# Reshaping a minibinder for cysteine dioxygenase

Our target is cysteine dioxygenase type I from Actinomycetes, possibly a single domain of it: MSITFTHRRGIRPVTGLAALARRYAENLSIAPHFNAESRWYARIGGDSTHEAWLLTWLPGQATDLHDHGGSAGAFLVGGGVLTEQVVRRGATLVDTAFVEGQVRSFGRRHVHRIVNSGTAPAISLHVYAPALREMTRYRVDDGGLRVAAVETAGVDW

Our starting point is this 69-residue minibinder: MIRLLSEEFDPATKRLKEVYRDVDDGVIYILYTDEYGNVTLKIRDGNYLEHIEIDDDEDLEELLRFLRQ

Folding the sequences together gives this model.
């Protein structure tokens, strides 16, 4: 399912995934936890079309550079600041900071890394459609992106 | 109805910036295209802000159809 734009009278147009992320955030029933050893994450919902996760990030905690196995997605920052690095055409990594209340939506081929580059803890909520089945991790070297690993739902997370 | 308000090239970032406004509800769409064809959209409605990375041609075609009704 690609990103879909909607336009509704009297209600701001958003991608469906951004709206979904905000709905999960509004109905969140668990408290976030922070883990000094690694990012903390918990699955908070989903169905046959999507899944949702709550994540926390102490300063310095990060993902690897990765894709989403053909799923589109969105993440909403619920607290703190997160930096997203995106692999762009032209062989550059582009950094964008997201603060509380901001959401990033992305399509099926998005490759990014997320890191808490700040000094305070951060919280984010992530949705994927369809639910994540596979993620490829990448490394960047002189030749561009190289596959470092392929991870599978139910095996690697 | 969505109208194009402005189109500017920013030489510092080497990006084309297109600003659209929906005249019915005032929502602002800001489309950035860089020299390599990377496309980013920002949607602003009051305090709401969404950043959208457009990373395939089908999504871009749908976006342009939406903006250029």
């Amino acid at each position: 399912m690609s990103i879909t734009f909607t336009h509704r009278r009297g209600i701001r147009p958003v991608t469906g995934l951004a709206a979904l992320a905000r709905r999960y955030a509004e109905n969140l029933s668990i408290a976030p936890h922070f883990n000094a050893e690694s990012r903390w994450y918990a699955r908070i919902g989903g169905d046959s079309t999507h899944e949702a996760w709550l994540l926390t990030w102490l300063p310095g905690q990060a993902t690897d550079l990765h894709d989403h196995g053909g799923s589109a997605g969105a993440f909403l920052v619920g607290g703190g600041v997160l930096t997203e690095q995106v692999v762009r055409r032209g062989a550059t990594l582009v950094d964008t900071a997201f603060v509380e209340g901001q959401v990033r939506s992305f399509g099926r081929r998005h490759v990014h890394r997320i890191v808490n580059s700040g000094t305070a803890p951060a919280i984010s909520l992530h949705v994927y459609a369809p639910a994540l089945r596979e993620m490829t991790r990448y490394r960047v070297d002189d030749g561009g992106l190289r596959v470092a690993a392929v991870e599978t739902a139910g095996v690697d997370w | 109805m969505i109208r194009l308000l402005s189109e500017e090239f920013d030489p510092a970032t080497k990006r084309l910036k297109e600003v659209y406004r929906d005249v019915d509800d005032g929502v602002i769409y800001i489309l950035y295209t860089d020299e390599y064809g990377n496309v980013t959209l920002k949607i602003r409605d009051g305090n709401y802000l969404e950043h959208i990375e457009i990373d395939d041609d089908e999504d871009l075609e749908e976006l342009l159809r939406f903006l250029r009704q």

The site on the target centres on a strand running through Val103, Arg104 and Ser105. Around it lie other strand residues, the loop from Gly107 to His110, the N-terminal segment and a helix bearing Arg22. Every structure and binding effect we discuss is a computational prediction, with no experimental measurement behind it.

## T40D, H51F and E62A

Together, the binder replacements T40D, H51F and E62A are predicted to strengthen binding. The starting design has no reliable placement on the target, but this one does. Asp40, on the binder's fourth strand, forms salt bridges with the target's Arg88 and Arg104. Phe51, on the fifth, rests against the target's Phe98, Gln102 and Arg104, while its backbone pairs with Val103 and Ser105. Ala62, in the binder's helix, only grazes the target's Phe5.

Charge pairing and aromatic packing both plausibly help, though we cannot divide the credit. We carry all three forward.

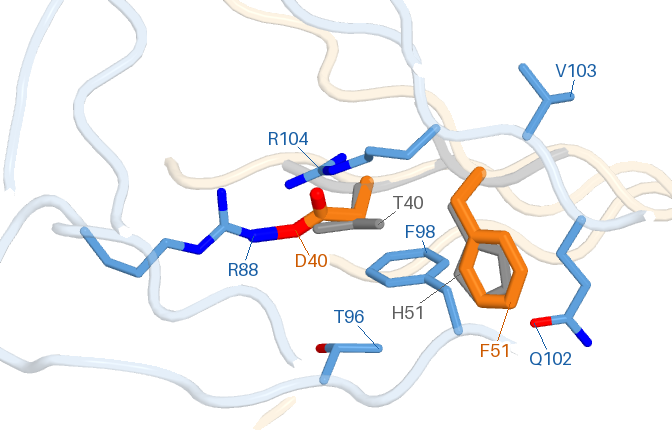
H51F and T40D near the target's Arg88, Phe98 and Arg104, with old side chains gray, new ones orange and target residues blue. Here and below, any dashes link polar atoms that lie close in one sampled model; the text follows the consensus of the predictions, so the two can differ.

## E53S and L63F

Combining E53S with L63F is predicted to leave binding about the same. On the fifth strand, Ser53 keeps the glutamate's hydrogen bonds to the target's Ser105 backbone and His110, but loses the packing and the bond to Gly107. In the helix, Phe63 gives up leucine's contact with the target's Phe5 and merely brushes Pro13. New hydrogen bonds from the binder's Glu50 and Asp55 may compensate. Neither replacement is kept.

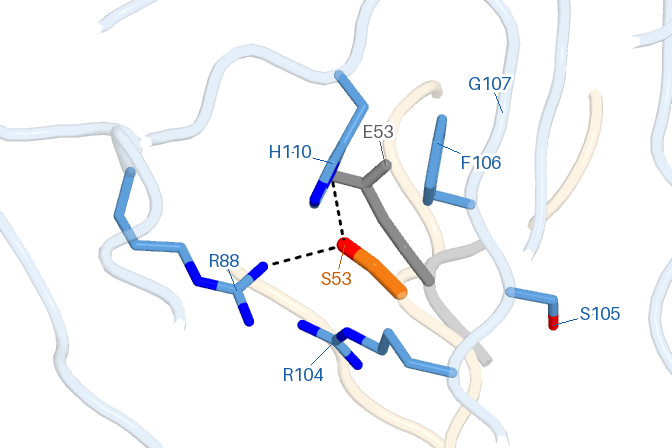
E53S beside the target's Ser105, Phe106, Gly107 and His110.

## I52V

I52V is predicted to be advantageous. Ile52, on the fifth strand, packs against the target's Thr15, whereas the smaller valine only skims that residue and its surroundings. The binder's Asp55 gains a hydrogen bond to the target's Arg109 backbone, but other contacts disappear, including the bridge from binder Asp40 to target Arg104. The contacts offer no clear explanation for the gain. Val52 joins the best design so far.

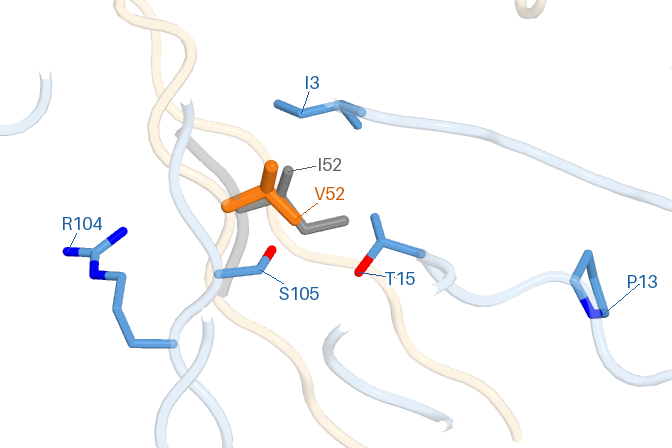
I52V with the target's Ile3, Thr15, Arg104 and Ser105.

## F51P and F66W

The pair F51P and F66W is predicted to be severely damaging. Before the change, Phe51 pairs with the target's strand, and Phe66, in the helix, lies against the target's Phe5 and His7. Afterwards, the binder has no dependable position at all. Proline lacks the amide hydrogen that strand pairing needs, making it the natural suspect, although the bulkier tryptophan may contribute. Both phenylalanines stay.

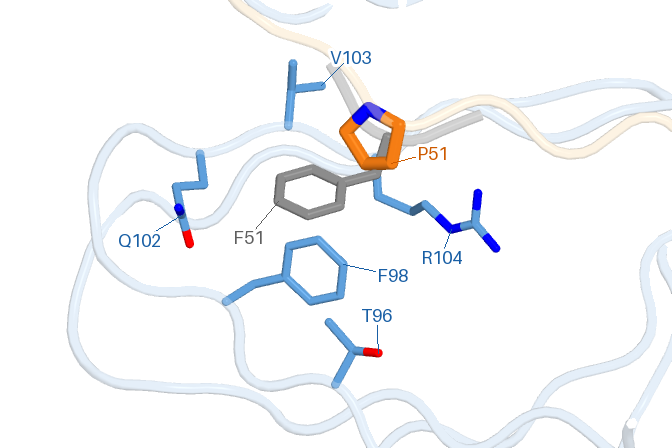
F51P near the target's Phe98, Val103 and Arg104.

## F51E

On its own, F51E is predicted to weaken binding. Glutamate preserves the backbone pairing and still touches the target's Phe98, but loses phenylalanine's packing against Thr96, Gln102 and Arg104. Elsewhere, binder Glu53 gains a salt bridge to target Arg104, while binder Asp45 loses its bridge to Arg12. A flexible, charged side chain probably covers this patch less well than a flat ring, so we keep Phe51.

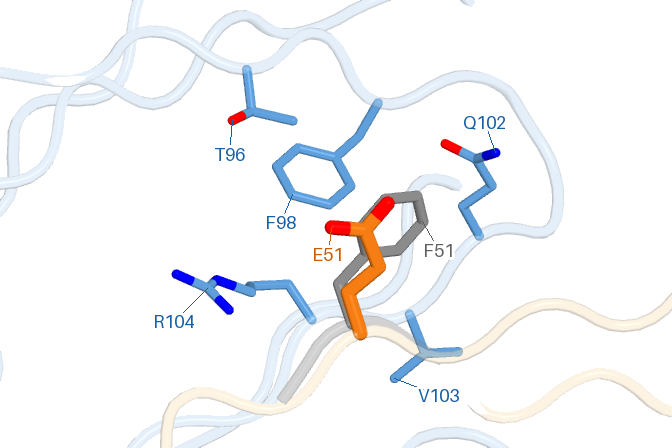
F51E with the target's Thr96, Phe98, Gln102 and Arg104.

## Y48N

Y48N is predicted to be tolerated, with no real gain or loss. At this fifth-strand position, asparagine packs against the target's Arg22 just as tyrosine does, which suggests that the ring is dispensable. The binder's Tyr29 and Phe66 also pick up contact with the target's Pro13. The best design so far is unchanged.

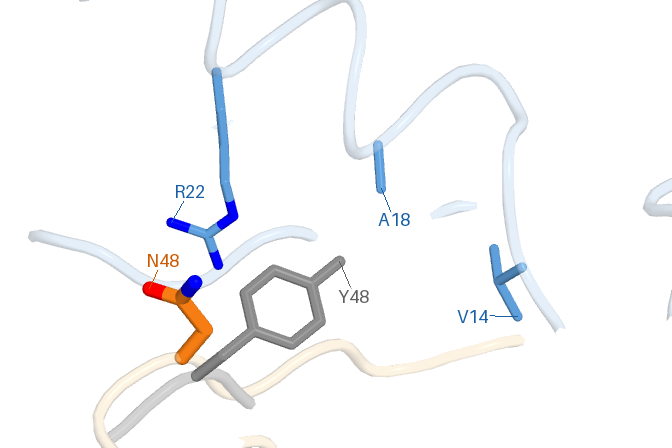
Y48N beside the target's Val14, Ala18 and Arg22.

## D45T and E50Q

D45T with E50Q is predicted to weaken binding sharply. Asp45, on the fourth strand, forms a salt bridge with the target's Arg12, while threonine finds no lasting partner. Glu50, on the fifth, hydrogen-bonds to the target's Thr15 and Ser105 and packs against Thr15, Ala18 and Val103; glutamine makes only glancing contact. The whole binder shifts, and its Asp56 loses a bridge to the target's Arg108.

Each replacement removes a negative charge facing an arginine-rich surface, and either or both could be responsible. We retain the acids.

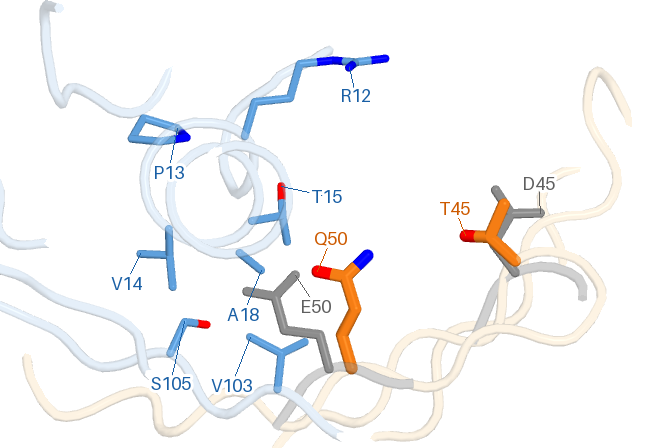
E50Q and D45T near the target's Arg12, Thr15, Ala18 and Ser105.

## F51W

With F51W, binding is predicted to weaken. Tryptophan maintains the backbone pairing and the contact with the target's Phe98, yet loses those with Thr96, Gln102 and Arg104. Its larger ring apparently cannot settle as phenylalanine does, so aromatic character alone seems insufficient. Phe51 remains.

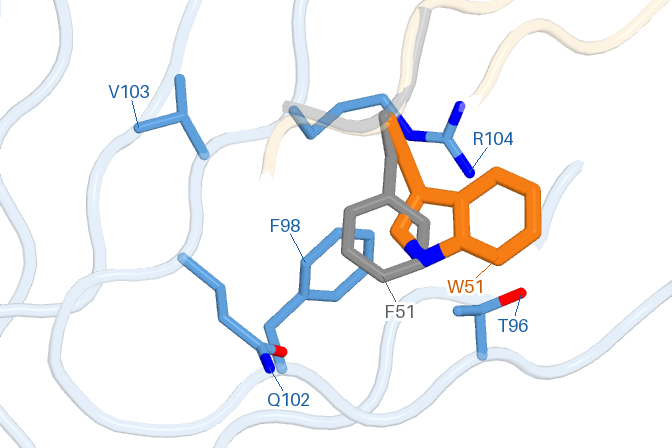
F51W against the target's Thr96, Phe98, Gln102 and Arg104.

## D59E

D59E is predicted to be damaging. From the binder's helix, Asp59 hydrogen-bonds to the target's Ser2 and packs against Ile3. Glutamate, one carbon longer, does neither and just reaches Met1. The binder's Leu41, Glu50 and Asp56 also lose contacts, with the target's Phe5, Thr15 and Arg108 respectively. The charge is the same, so a poorer fit against the target's N-terminus is a possible cause. We stay with Asp59.

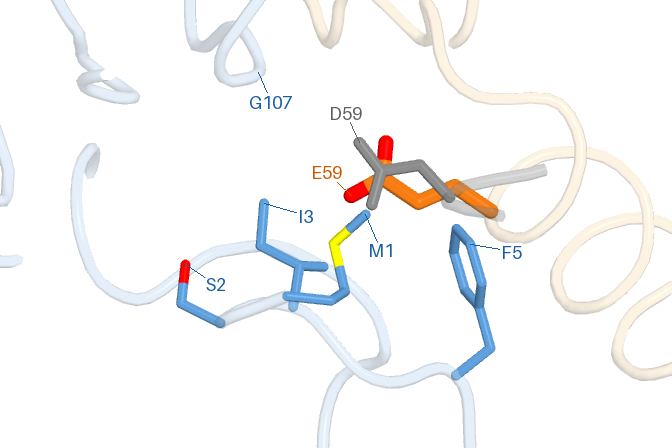
D59E near the target's Met1, Ser2 and Ile3.

## V39T

The replacement V39T is predicted to weaken binding. Neither valine nor threonine at this fourth-strand position makes a persistent contact with the target. Farther away, the binder's Glu53 gains a bridge to target Arg104, and its Asp55 trades the target's Arg109 backbone for that of Gly107. These changes do not explain the loss. Perhaps a hydroxyl in place of a methyl unsettles the binder's own fold. Val39 stays.

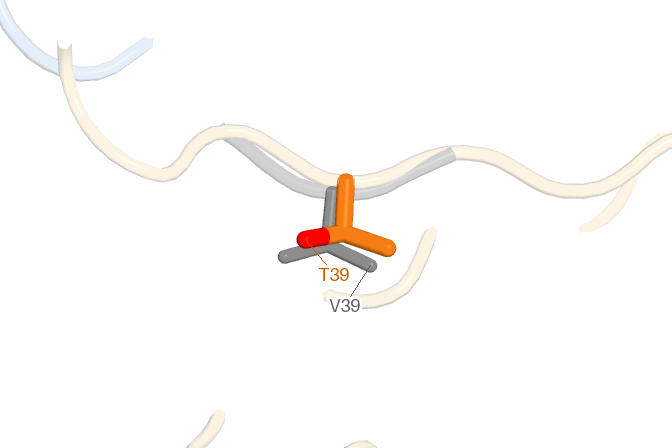
V39T, with no target residue close enough to be drawn.

## F51V

F51V is predicted to be damaging. Valine suits a strand, and it retains the backbone pairing along with packing against the target's Phe98 and Arg104. It falls short of Thr96 and Gln102, however, and a restored bridge from binder Asp40 to target Arg104 does not make up the difference. Alongside glutamate and tryptophan, this suggests that size and shape matter here as well as hydrophobicity. We keep phenylalanine.

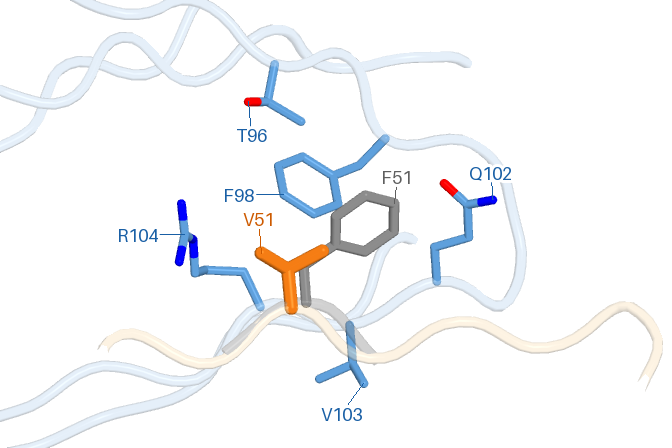
F51V with the target's Thr96, Phe98, Gln102 and Arg104.

## D59Q

D59Q is predicted to be tolerated, leaving binding much as it is. Glutamine loses the hydrogen bond to the target's Ser2 but keeps the packing against Ile3, and the binder's Ala62 and Phe66 gain contacts with the target's Phe5 and Pro13. Neither the negative charge nor the Ser2 bond therefore looks essential. Since glutamate is about as long as glutamine, its penalty may have more to do with losing Ile3 than with length itself. We do not adopt Gln59.

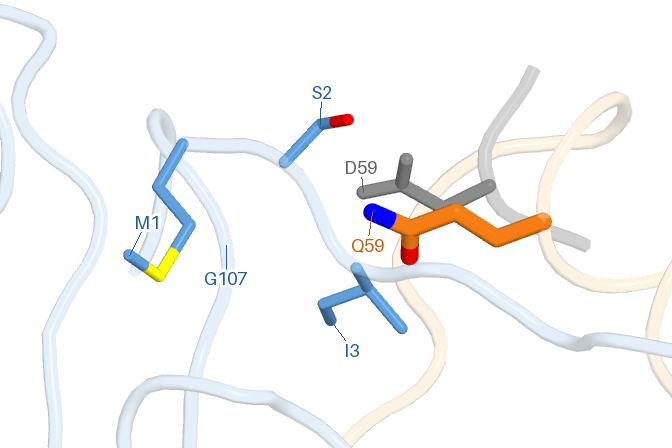
D59Q beside the target's Met1, Ser2 and Ile3.

## E53D

E53D is predicted to strengthen binding greatly. Glu53 pairs with the backbone of the target's Ser105 and packs against His110. Aspartate keeps both interactions, and adds a salt bridge to Arg88, a hydrogen bond to His110 and packing against Phe106. The binder's Asp55 also bonds to the target's Gly107 backbone, although binder Phe51 loses its packing against Gln102 and Arg104.

The shorter side chain seems to hold the carboxylate just where Arg88 and His110 can share it. Serine, tried earlier alongside L63F, is short too but cannot make the salt bridge. Asp53 enters the best design so far.

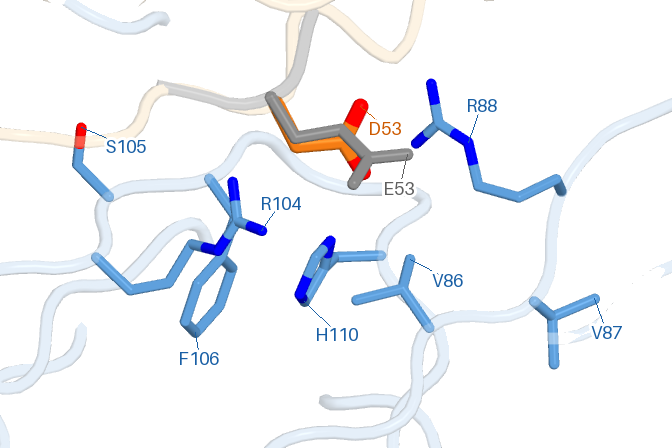
E53D among the target's Arg88, Ser105, Phe106 and His110.

## F51Y and D53E

Together, F51Y and D53E are predicted to be heavily damaging. Tyrosine preserves phenylalanine's contacts and also reaches the target's Gln102. Glutamate keeps its bonds to the target's Ser105 and His110 but loses Arg88 and Phe106, while the binder's Asp55 and Asp56 lose polar contacts with the loop from Gly107 to Arg109. Undoing the previous gain probably explains much of the drop, so we cannot judge tyrosine separately. Neither is carried forward.

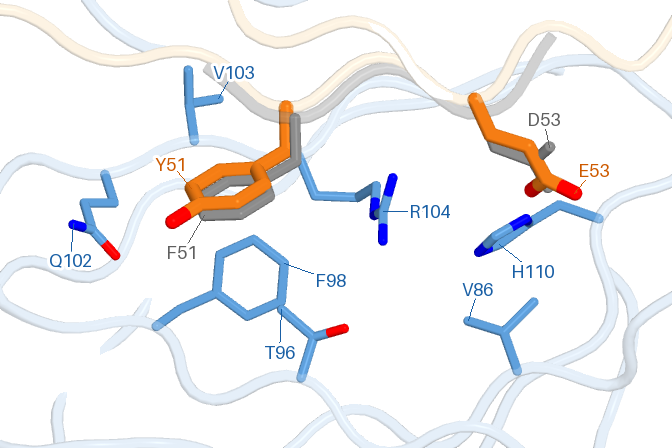
D53E and F51Y near the target's Phe98, Gln102, Arg104 and His110.

## L63V

L63V is predicted to have little effect on binding. Like leucine, valine packs against the target's Phe5 from the binder's helix, though the bridge from binder Glu58 to target Arg108 disappears. Together with the earlier Phe63 design, this suggests some freedom in hydrophobic side-chain size here. Leu63 stays.

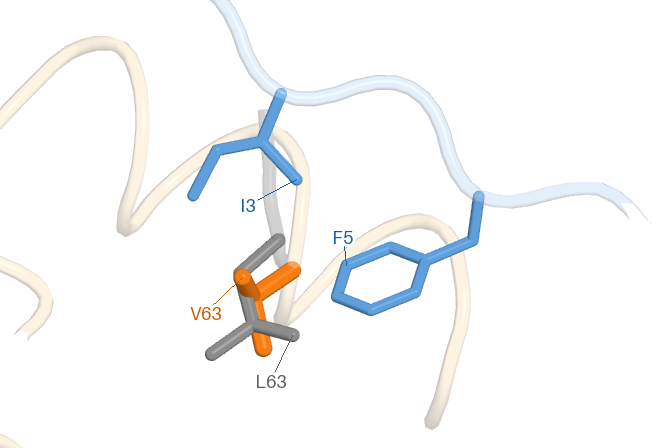
L63V beside the target's Ile3 and Phe5.

## K42T and Y48N

K42T combined with Y48N is predicted to be advantageous. At position 42, on the fourth strand, neither lysine nor threonine holds a contact with the target. Asn48 keeps tyrosine's packing against the target's Arg22 but gives up Arg12 and Val103. The binder's Phe51 exchanges the target's Thr96 for Gln102, and its Asp55 gains packing against His110 while losing its bond to Arg109.

Y48N alone was neutral in an earlier background, which points toward K42T or the combination. Threonine suits strands, and removing a positive charge may help near so many arginines, but the contacts do not settle the matter. We keep both.

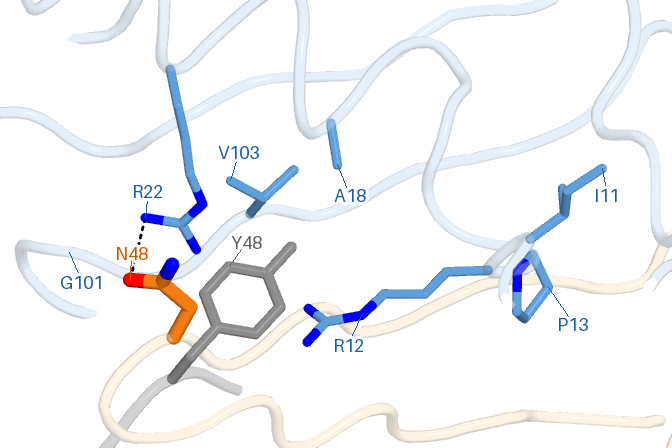
Y48N near the target's Arg12, Arg22 and Val103.

## What this target wants from a binder

That last design is the best overall. It carries T40D, K42T, Y48N, H51F, I52V, E53D and E62A, has a confidently modelled interface, and is predicted to bind far more strongly than the start.

Its sequence is: MIRLLSEEFDPATKRLKEVYRDVDDGVIYILYTDEYGNVDLTIRDGNNLEFVDIDDDEDLEALLRFLRQ

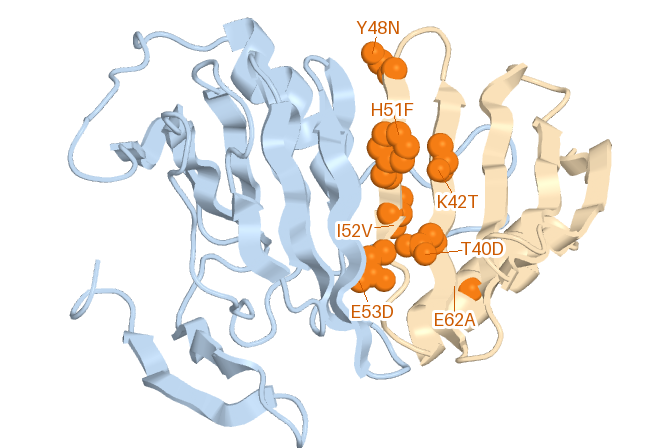
The whole final complex, with the target pale blue, the binder pale orange and side chains that differ from the start as orange spheres.

The predictions favor a binder strand whose positions 49, 51 and 53 pair with the backbone of the target's Val103 and Ser105. Along it, they favor phenylalanine at 51 against the target's Phe98, valine over isoleucine at 52, and especially aspartate at 53, engaging the target's Arg88 and His110.

Around this strand, they favor acidic side chains. The binder's Asp25 and Asp45 meet the target's Arg12, Asp40 meets Arg88 and Asp56 meets Arg108, while Glu50 and Asp55 hydrogen-bond to the target's Ser105 and the loop beyond it. Hydrophobic residues at binder positions 41, 54, 63 and 66 gather around the target's Phe5. Positions 48 and 63 allow some variation, and 59 accepts aspartate or glutamine resting on the target's Ile3.

The predictions argue against glutamate, tryptophan or valine at 51, and probably proline in the paired strand. They also disfavor glutamate at 53 or 59, neutralizing 45 and 50 together, and threonine at 39, even though that position makes no lasting contact with the target.